# Reading a Predicted Interface, One Change at a Time

## The two sequences and the site

Target, a bacterial DUF3837 domain-containing protein, possibly one domain of it: MKPKSDLSRQLYELMLQRGYEKNFCDIVTKNLNTDFTASRMIGYLYHYDHPPVEEIADEMISILSDRNRIMQKKELEETNARWNDFLLHGFNNEEEEE

Starting binder, a 91-residue minibinder: MNKEEKKDLIYFLKLLFLIALYLVRRGKSKAAIRRFVKKLFNRYKDYLKDVSLDSFKKLADELKEYEDSDRGQVITEILIEVFKEFKEENN

Structure prediction before any mutation:
Amino acid sequence: MKPKSDLSRQLYELMLQRGYEKNFCDIVTKNLNTDFTASRMIGYLYHYDHPPVEEIADEMISILSDRNRIMQKKELEETNARWNDFLLHGFNNEEEEE
Amino acid sequence: MNKEEKKDLIYFLKLLFLIALYLVRRGKSKAAIRRFVKKLFNRYKDYLKDVSLDSFKKLADELKEYEDSDRGQVITEILIEVFKEFKEENN
């Protein structure tokens, strides 16, 4: 299956270039399949040359746990509500598109 | 445990199981895999502190069904063994 996001595909190619096994690259990018999650891992790999598979797995779980925590918190729900309201009203009201 | 916490736990365990399978395929020692599992249990102990050994064994057996192999059985045993140690250390 082809990755959904551009950065997830870039992460896959980066990991292959670093010498990680194809099956591991698949595991990581299937789980970090958005630009948000993939960009976090790309940044991690720019700071650490060739971390062991175990450290990549730990970082991947940390990235996904942070996303889930953000999505589940009431602060995140409040932020999402404000963000959705901004998307529906902020651009139209402030930019004078008509 | 609420529905969202159970869902997070199952996702965590599925990912851990998948990585452990990969490590077994790479020929990593049982000791190395146990250290990896223990590190992650401790890092995410808020997910695990209220889970009983019996409940954990049931979840581990369900994860084994996703990978019907000798390697899956080895991983399931490691997960259960390390979880027992984790509960003893945190009780």
């Amino acid at each position: 299956m082809k990755p959904k996001s551009d950065l997830s595909r870039q992460l896959y190619e980066l990991m292959l270039q670093r010498g990680y096994e194809k099956n591991f690259c698949d595991i990581v990018t299937k789980n970090l399949n958005t630009d948000f999650t993939a960009s976090r891992m790309i940044g991690y790999l720019y700071h650490y040359d060739h971390p062991p598979v175990e450290e990549i797995a730990d970082e991947m779980i940390s990235i996904l746990s942070d996303r889930n925590r953000i999505m589940q918190k009431k602060e995140l729900e409040e932020t999402n509500a404000r963000w959705n309201d901004f998307l529906l009203h902020g651009f139209n009201n402030e930019e004078e598109e008509e | 445990m609420n529905k969202e916490e159970k869902k997070d736990l199952i996702y965590f365990l599925k990912l851990l199981f998948l990585i452990a399978l990969y490590l077994v395929r790479r020929g990593k020692s049982k000791a190395a895999i146990r250290r990896f599992v223990k590190k992650l249990f401790n890092r995410y102990k808020d997910y695990l502190k209220d889970v009983s050994l019996d409940s954990f064994k049931k979840l581990a057996d369900e994860l084994k069904e996703y990978e019907d192999s000798d390697r899956g059985q080895v991983i399931t045993e490691i997960l259960i063994e390390v979880f027992k140690e984790f509960k003893e250390e945190n009780n």

Each structure and each outcome below is a prediction model's reading of the interface, not a laboratory result.

The site on the target is mostly helical and has three characters. Phe24, Ile27, Val53, Ala57, Met60, Ile61 and Leu64 offer a greasy surface. Glu21, Glu54, Glu55 and Asp58 add negative charge around it. Further along, Arg67, Asn68, Arg69, Gln72 and Glu75 form a polar stretch of mixed charge. The binder faces this site with helix 1, helix 2 and the loops that follow them.

At each step, one or two changes are made to the best sequence so far, called the parent sequence. A change is carried forward only if the result is predicted to be better.

## The loop after helix 2

Step 1 is Y44R: tyrosine 44 of the binder becomes arginine. The residue sits in the loop after helix 2. In the starting design the model settles on no clear placement against the target, so Tyr44 has no contacts to describe.

The Y44R variant probably binds far more strongly, and it becomes the parent sequence. Arg44 now forms a salt bridge with the target's Asp58, a hydrogen bond to that residue's backbone and another to Ser62. The likely reason is charge: arginine is positive and Asp58 is negative, whereas tyrosine is neutral.

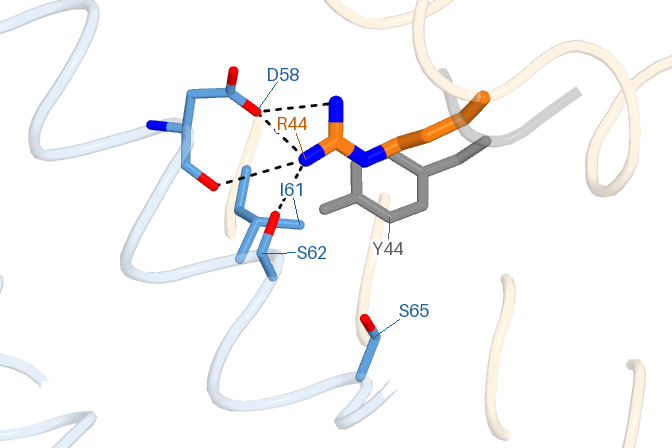
Close-up of Y44R with the target's Asp58, Ile61, Ser62 and Ser65; the old side chain is gray, the new one orange and the target's residues blue. Here and below, any dashes link polar atoms that lie close in one sampled model; the text follows the consensus of the predictions, so the two can differ.

## The greasy face of helix 1 and its neighbors

Step 2 is L18G + I19M, two neighboring changes in helix 1. Leu18 makes only slight contact with the target's Ile27 and Asn31, while Ile19 rests against Ala57 and Met60.

Consider L18G + I19M, which tends to worsen predicted binding, and by a large margin. The parent sequence stays. The model no longer finds a clear placement, so there are no new contacts to read. Glycine tends to loosen helices, which may contribute, but the pair cannot be separated.

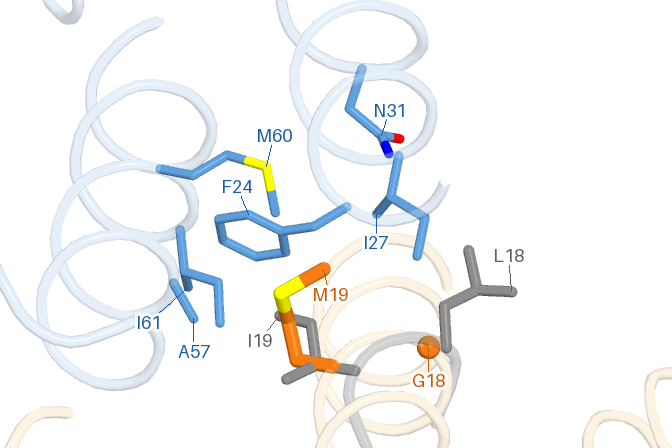
Close-up of I19M and L18G with the target's Phe24, Ile27, Asn31, Ala57, Met60 and Ile61.

Step 3 is F12Y + R43H. Phe12, in helix 1, lies against the target's Ile61. Arg43, in helix 2, forms salt bridges with Glu55 and Asp58 and also rests against Asp58.

Benchmarked against the parent sequence, the F12Y + R43H variant is predicted to rank far lower for binding, and it is set aside. Again the placement is lost. Tyrosine brings a polar hydroxyl to a spot beside greasy Ile61, which is one possible cost, though the histidine may matter as much.

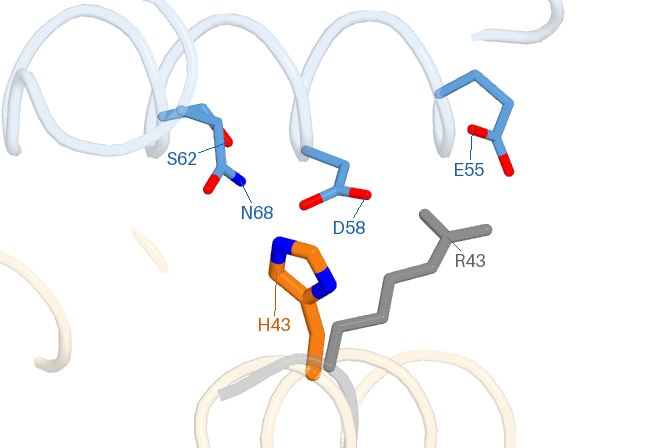
Close-up of R43H, with the variant laid onto the earlier design's pose, and the target's Glu55, Asp58, Ser62 and Asn68.

Step 4 is L40M + R44N. Leu40, in helix 2, nestles against the target's Asp58 and Ile61. Arg44 holds the contacts with Asp58 and Ser62 that it gained in step 1.

Following L40M + R44N, the binder–target complex shows strongly impaired predicted binding, so the parent sequence is unchanged. No clear placement remains. Asparagine has no charge to pair with Asp58, which probably hurts, but the methionine's share is unknown.

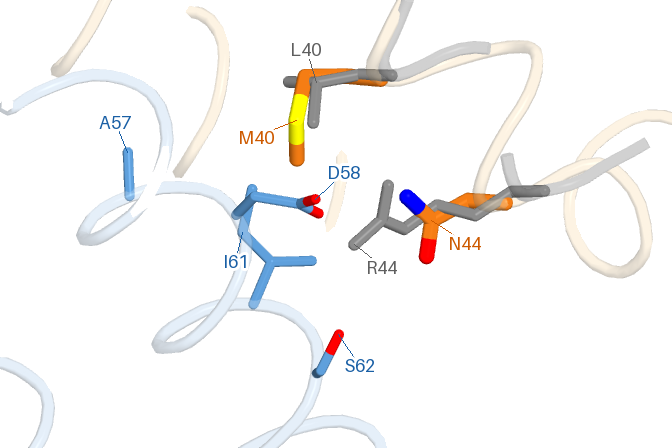
Close-up of L40M and R44N, with the variant laid onto the earlier design's pose, and the target's Ala57, Asp58, Ile61 and Ser62.

Step 5 is L18Y + Y47F. Leu18 has its slight contact with Ile27 and Asn31. Tyr47, in helix 3, has no steady contact with the target at this stage.

Swapping in L18Y + Y47F will, by prediction, leave the binder a much weaker binder of the target, and the parent sequence stays. The placement disappears. The old contacts are too few to explain so large a drop; tyrosine's extra bulk at position 18 is one possibility.

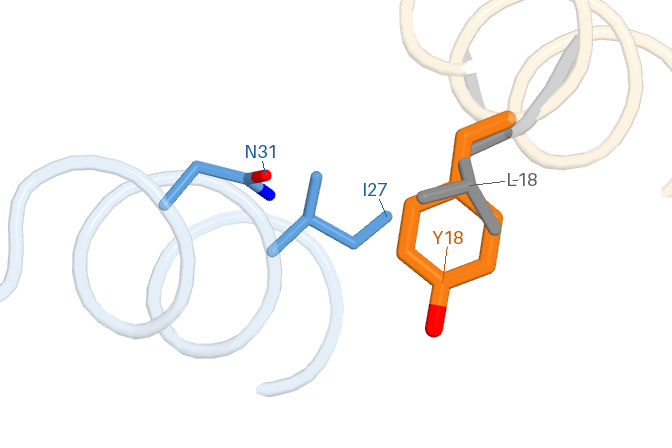
Close-up of L18Y, with the variant laid onto the earlier design's pose, and the target's Ile27 and Asn31.

Step 6 is Y11E + R44D. Tyr11, in helix 1, rests against the target's Leu64, and Arg44 pairs with Asp58 and Ser62 as before.

What Y11E + R44D does, basically, is reduce predicted binding by a large amount, and neither change is kept. The model finds no clear placement. Asp44 would put a negative charge where the target already has one, at Asp58, so repulsion is a plausible cause. The part played by Glu11 remains open.

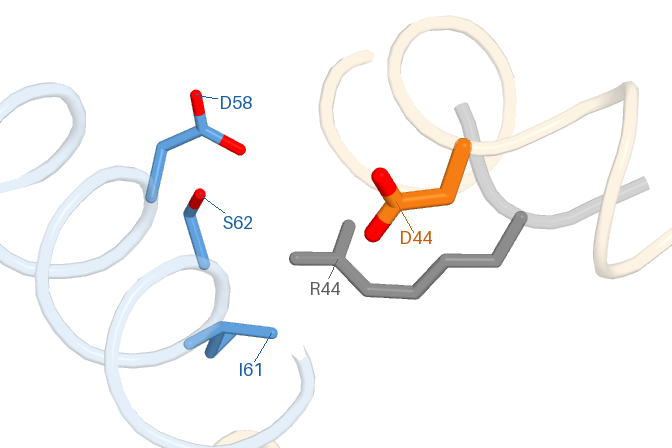
Close-up of R44D with the target's Asp58, Ile61 and Ser62.

Step 7 is Y11W, on its own. The old residue is the same Tyr11, lying against Leu64.

The Y11W variant probably binds far less strongly, and the parent sequence stays. This time there is a placement to inspect. Trp11 leaves Leu64 and sits against the target's Asn80 and Trp83. Elsewhere, the binder's Arg26 gains contact with Glu21, while Ile19 loses Met60. The larger tryptophan ring may simply fit poorly beside Leu64.

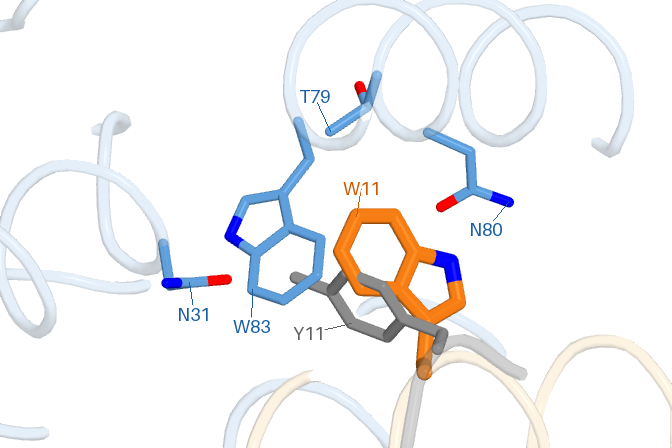
Close-up of Y11W, with the old binder laid onto the new pose, and the target's Asn31, Thr79, Asn80 and Trp83.

## The loop after helix 1, and position 19

Step 8 is K28S + Y47D. Lys28, in the loop after helix 1, forms a salt bridge with the target's Glu54. Tyr47 still has no steady contact.

Consider K28S + Y47D, which tends to worsen predicted binding, again by a large margin; the parent sequence is kept. Ser28 keeps a hydrogen bond to Glu54, and Asp47 touches nothing steadily. Around them, Tyr11 gains a hydrogen bond to Asn31, and Lys39 gains a salt bridge with Asp58. Against that, Tyr22 loses Ile27, Leu40 loses Asp58 and Arg43 loses its salt bridge with Glu55. Serine's lack of charge beside Glu54 probably contributes, though Asp47 is not ruled out.

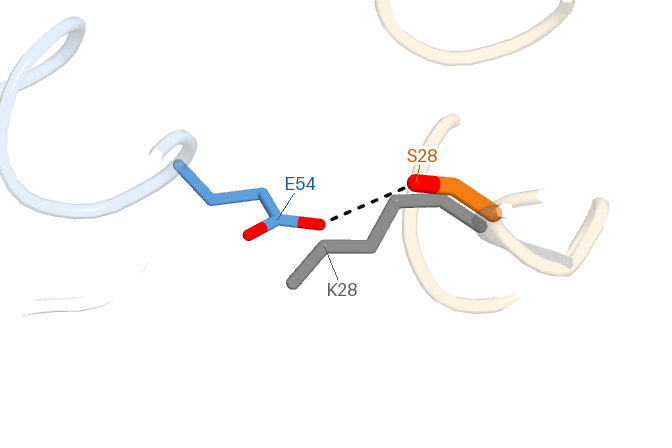
Close-up of K28S, with the old binder laid onto the new pose, and the target's Glu54.

Step 9 is I19V, a small trim in helix 1. Ile19 touches the target's Ala57 and Met60.

Benchmarked against the parent sequence, the I19V variant is predicted to rank higher for binding, and it becomes the new parent. Val19 keeps Ala57 but loses Met60, so the contacts alone do not explain the gain. Perhaps the smaller side chain fits more easily against the target's helix.

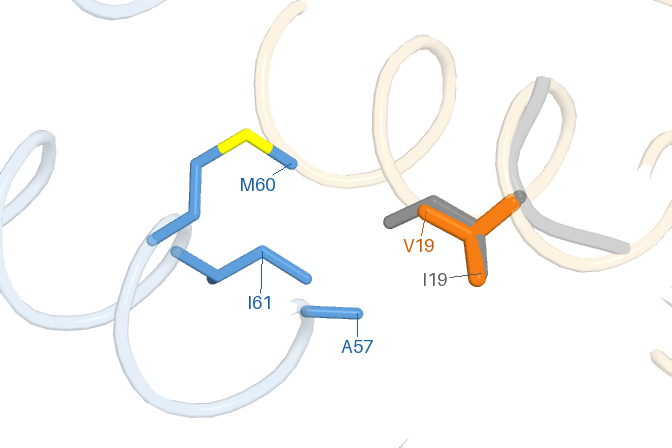
Close-up of I19V with the target's Ala57, Met60 and Ile61.

## The charged edge of helix 2

Step 10 is R43N. Arg43 forms salt bridges with the target's Glu55 and Asp58.

Following R43N, the binder–target complex shows roughly unchanged predicted binding. With no clear gain, the change is not carried forward. Asn43 makes a hydrogen bond to Asp58, and nearby Leu40 loses Ile61. The hydrogen bond may make up for much of the lost charge pairing.

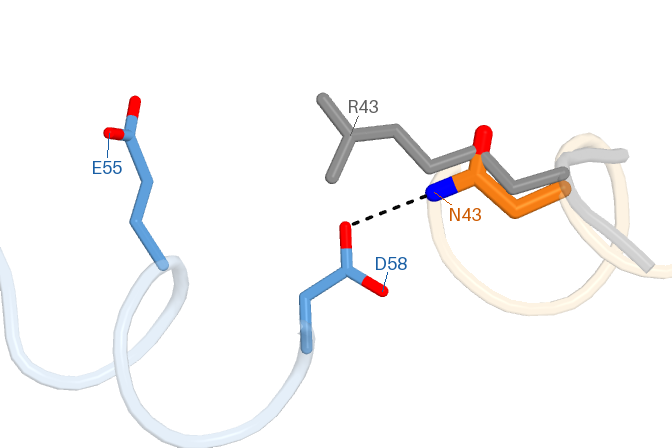
Close-up of R43N with the target's Glu55 and Asp58.

Step 11 is Y11K + L40F, which joins helix 1 and helix 2. Tyr11 lies against Leu64, and Leu40 against Asp58 and Ile61.

Swapping in Y11K + L40F will, by prediction, leave the binder a much weaker binder of the target, so the parent sequence stands. The placement is lost. Lysine's positive charge in the neighborhood of the target's Arg67 is one possible cost, but the bulkier Phe40 could equally be responsible.

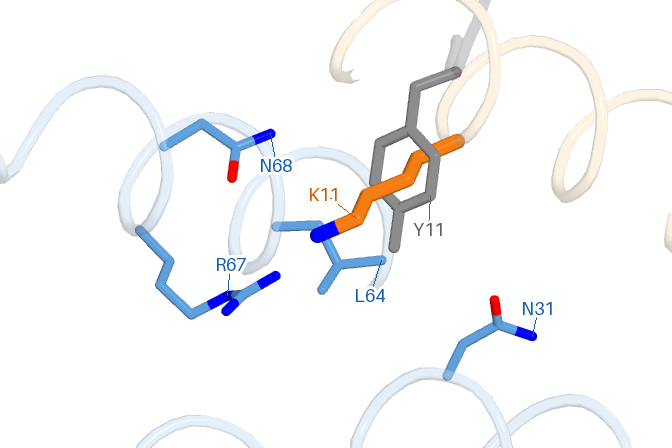
Close-up of Y11K with the target's Asn31, Leu64, Arg67 and Asn68.

Step 12 is R43F. It returns to Arg43 and its salt bridges with Glu55 and Asp58, this time with a single change.

What R43F does, basically, is reduce predicted binding by a large amount, and it is dropped. No clear placement survives. Phenylalanine can neither pair with the acidic residues by charge nor offer a side-chain hydrogen bond as asparagine does, which probably explains much of the loss.

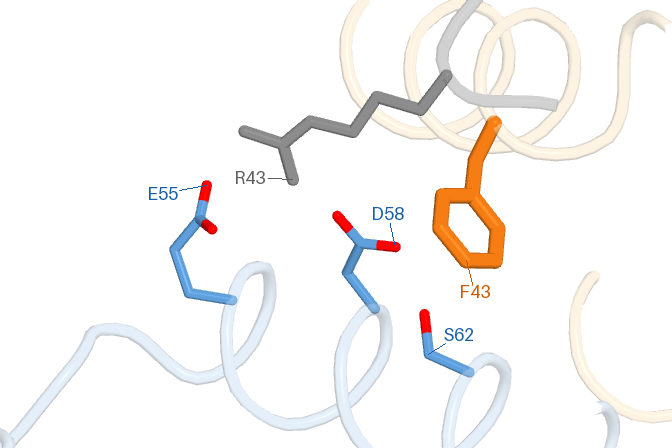
Close-up of R43F, with the variant laid onto the earlier design's pose, and the target's Glu55, Asp58 and Ser62.

## The far end of helix 1

Step 13 is Y22R. Tyr22 is one of the busiest residues in helix 1: it hydrogen-bonds to the target's Glu21 and lies against Glu21, Phe24, Ile27 and Val53.

The Y22R variant probably binds far less strongly, and the parent sequence stays. The model loses the placement. Arginine could suit Glu21, but it gives up the aromatic ring that met Phe24, Ile27 and Val53, and that is the likely cost.

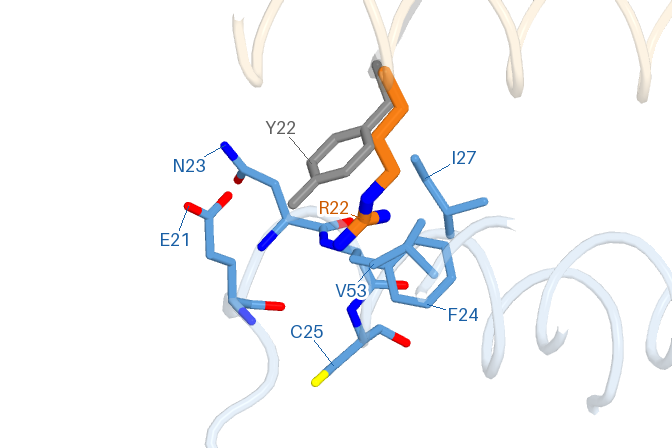
Close-up of Y22R, with the variant laid onto the earlier design's pose, and the target's Glu21, Asn23, Phe24, Cys25, Ile27 and Val53.

Step 14 is D8N + L23F, at two separate points of helix 1. Asp8 has only slight contact with the target's Asn68. Leu23 rests against Glu54.

Consider D8N + L23F, which tends to improve predicted binding; both changes are carried forward. Asn8 gains a hydrogen bond to Gln72, and Phe23 reaches Val53 as well as Glu54. Elsewhere, Tyr11 gains Ser65 and Arg44 gains a salt bridge with Asp66, while Tyr22 loses Val53 and Arg44 loses its hydrogen bond to Ser62. Phe23's larger greasy surface is a reasonable explanation, but the gain belongs to the pair.

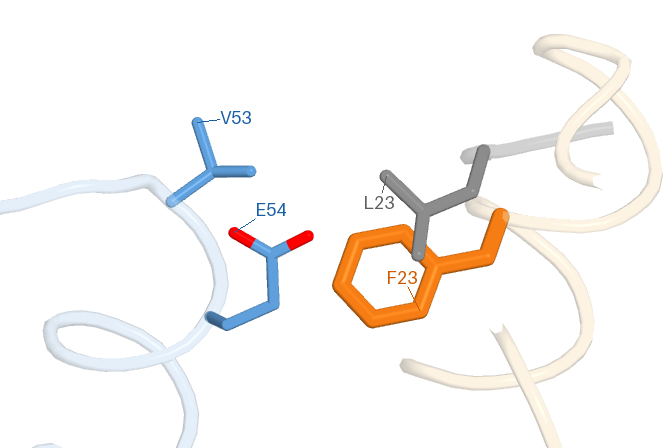
Close-up of L23F with the target's Val53 and Glu54.

## Both loops and position 19 again

Step 15 is V19M + R44P. Val19 lies against Ala57. Arg44 now has salt bridges with Asp58 and Asp66, plus its hydrogen bond to the backbone of Asp58.

Benchmarked against the parent sequence, the V19M + R44P variant is predicted to rank far lower for binding, and it is set aside. The placement is gone. Proline has no charge to offer the two aspartates, a likely cause, but Met19 is not cleared.

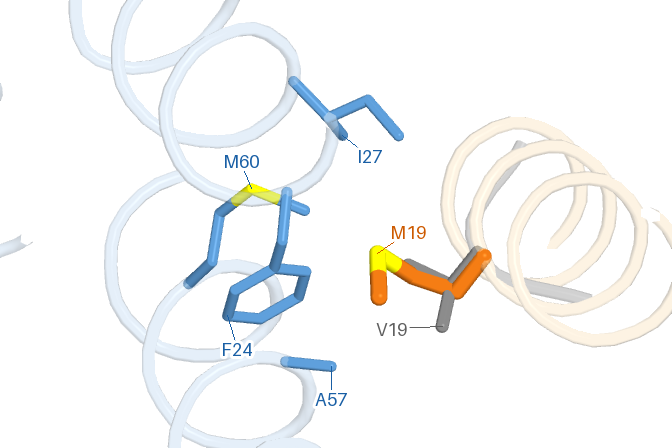
Close-up of V19M, with the variant laid onto the earlier design's pose, and the target's Phe24, Ile27, Ala57 and Met60.

Step 16 is K28M, a single change at the loop lysine that pairs with Glu54.

Following K28M, the binder–target complex shows strongly impaired predicted binding, and the parent sequence is kept. Met28 still touches Glu54, but the whole binder shifts. Arg26 trades Glu21 for Val53, Arg43 gains contact with Asp58, and Arg44 regains Ser62; Tyr11 loses Ser65 and Leu18 loses Ile27. Methionine cannot answer Glu54's negative charge, which probably matters here.

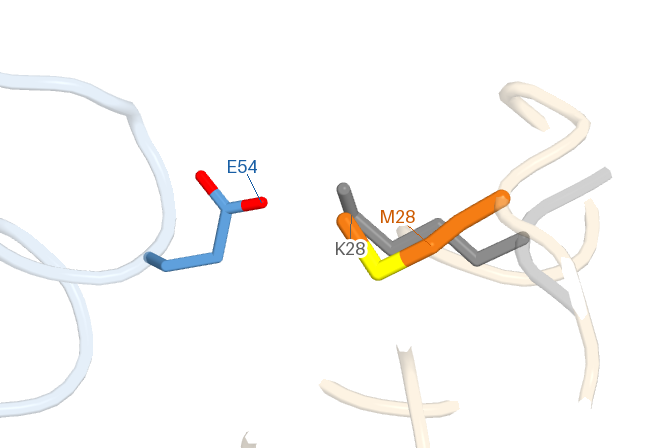
Close-up of K28M with the target's Glu54.

## Helix 1 against the polar stretch

Step 17 is Y11D + R26Q. Tyr11 lies against the target's Leu64 and Ser65. Arg26, further along helix 1, has a salt bridge with Glu21.

Swapping in Y11D + R26Q will, by prediction, leave the binder a stronger binder of the target, and both changes are carried forward. Asp11 still touches Leu64 and adds a salt bridge with Arg67 and a hydrogen bond to Asn68. Gln26 keeps a hydrogen bond to Glu21. The binder shifts: Glu4 now meets Arg69 and Gln72, and Lys7 meets Asn68, while Leu18 loses Ile27 and Lys28 loses its salt bridge with Glu54. Asp11's charge match with Arg67 is the likeliest help, though the two changes are not tested apart.

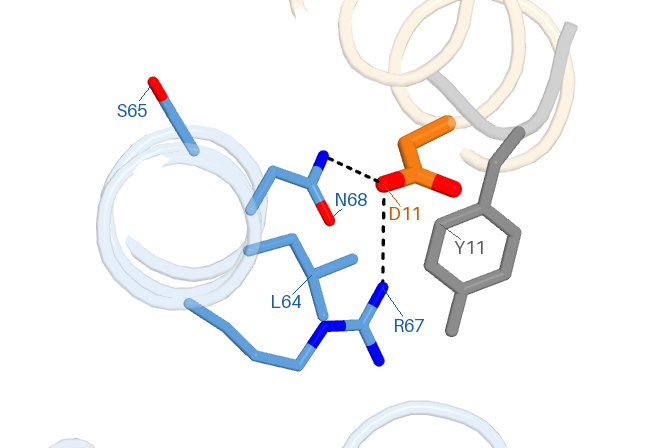
Close-up of Y11D with the target's Leu64, Ser65, Arg67 and Asn68.

## The complete interface

The overall best is the sequence from step 17. It carries Y44R, I19V, D8N, L23F, Y11D and R26Q, and it is predicted to bind far better than the starting design.

Best binder: MNKEEKKNLIDFLKLLFLVALYFVRQGKSKAAIRRFVKKLFNRRKDYLKDVSLDSFKKLADELKEYEDSDRGQVITEILIEVFKEFKEENN

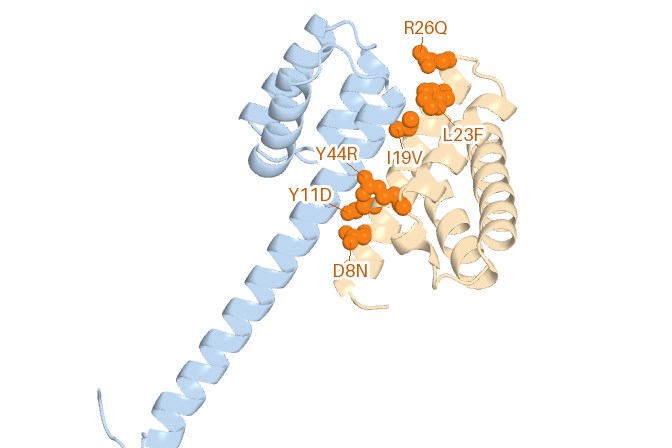
The whole final complex, with the target in pale blue, the binder in pale orange and the side chains that differ from the start as orange spheres.

## What this target wants from a binder

The predictions favor a greasy center. Phe12, Leu15, Tyr22 and Phe23 of the binder cover the target's surface from Leu64 to Phe24. Tyr22 should stay aromatic, since arginine alone fails there. Position 19 favors a small valine over isoleucine; methionine there fails twice, each time alongside another change.

Around that center, the predictions favor positive charge facing the target's acids. Arg44 answers Asp58, and asparagine, aspartate and proline all do worse there, though always with a second change present. Position 43 accepts arginine or asparagine but not phenylalanine. Lysine is the safer choice at 28, although its salt bridge is absent from the best design, so its role is less settled.

Toward Arg67 the preference reverses. Asp11 suits this stretch, at least together with Gln26, while tryptophan alone does badly. Lysine and glutamate also fail at 11, but only in pairs, so neither is fairly judged.

What to avoid, then, is negative charge facing Asp58, a greasy side chain in place of Arg43 or Lys28, and oversized rings beside Leu64. Positions 12, 18, 40 and 47 were changed only in pairs that failed, so leaving them alone is a cautious choice, not a proven rule.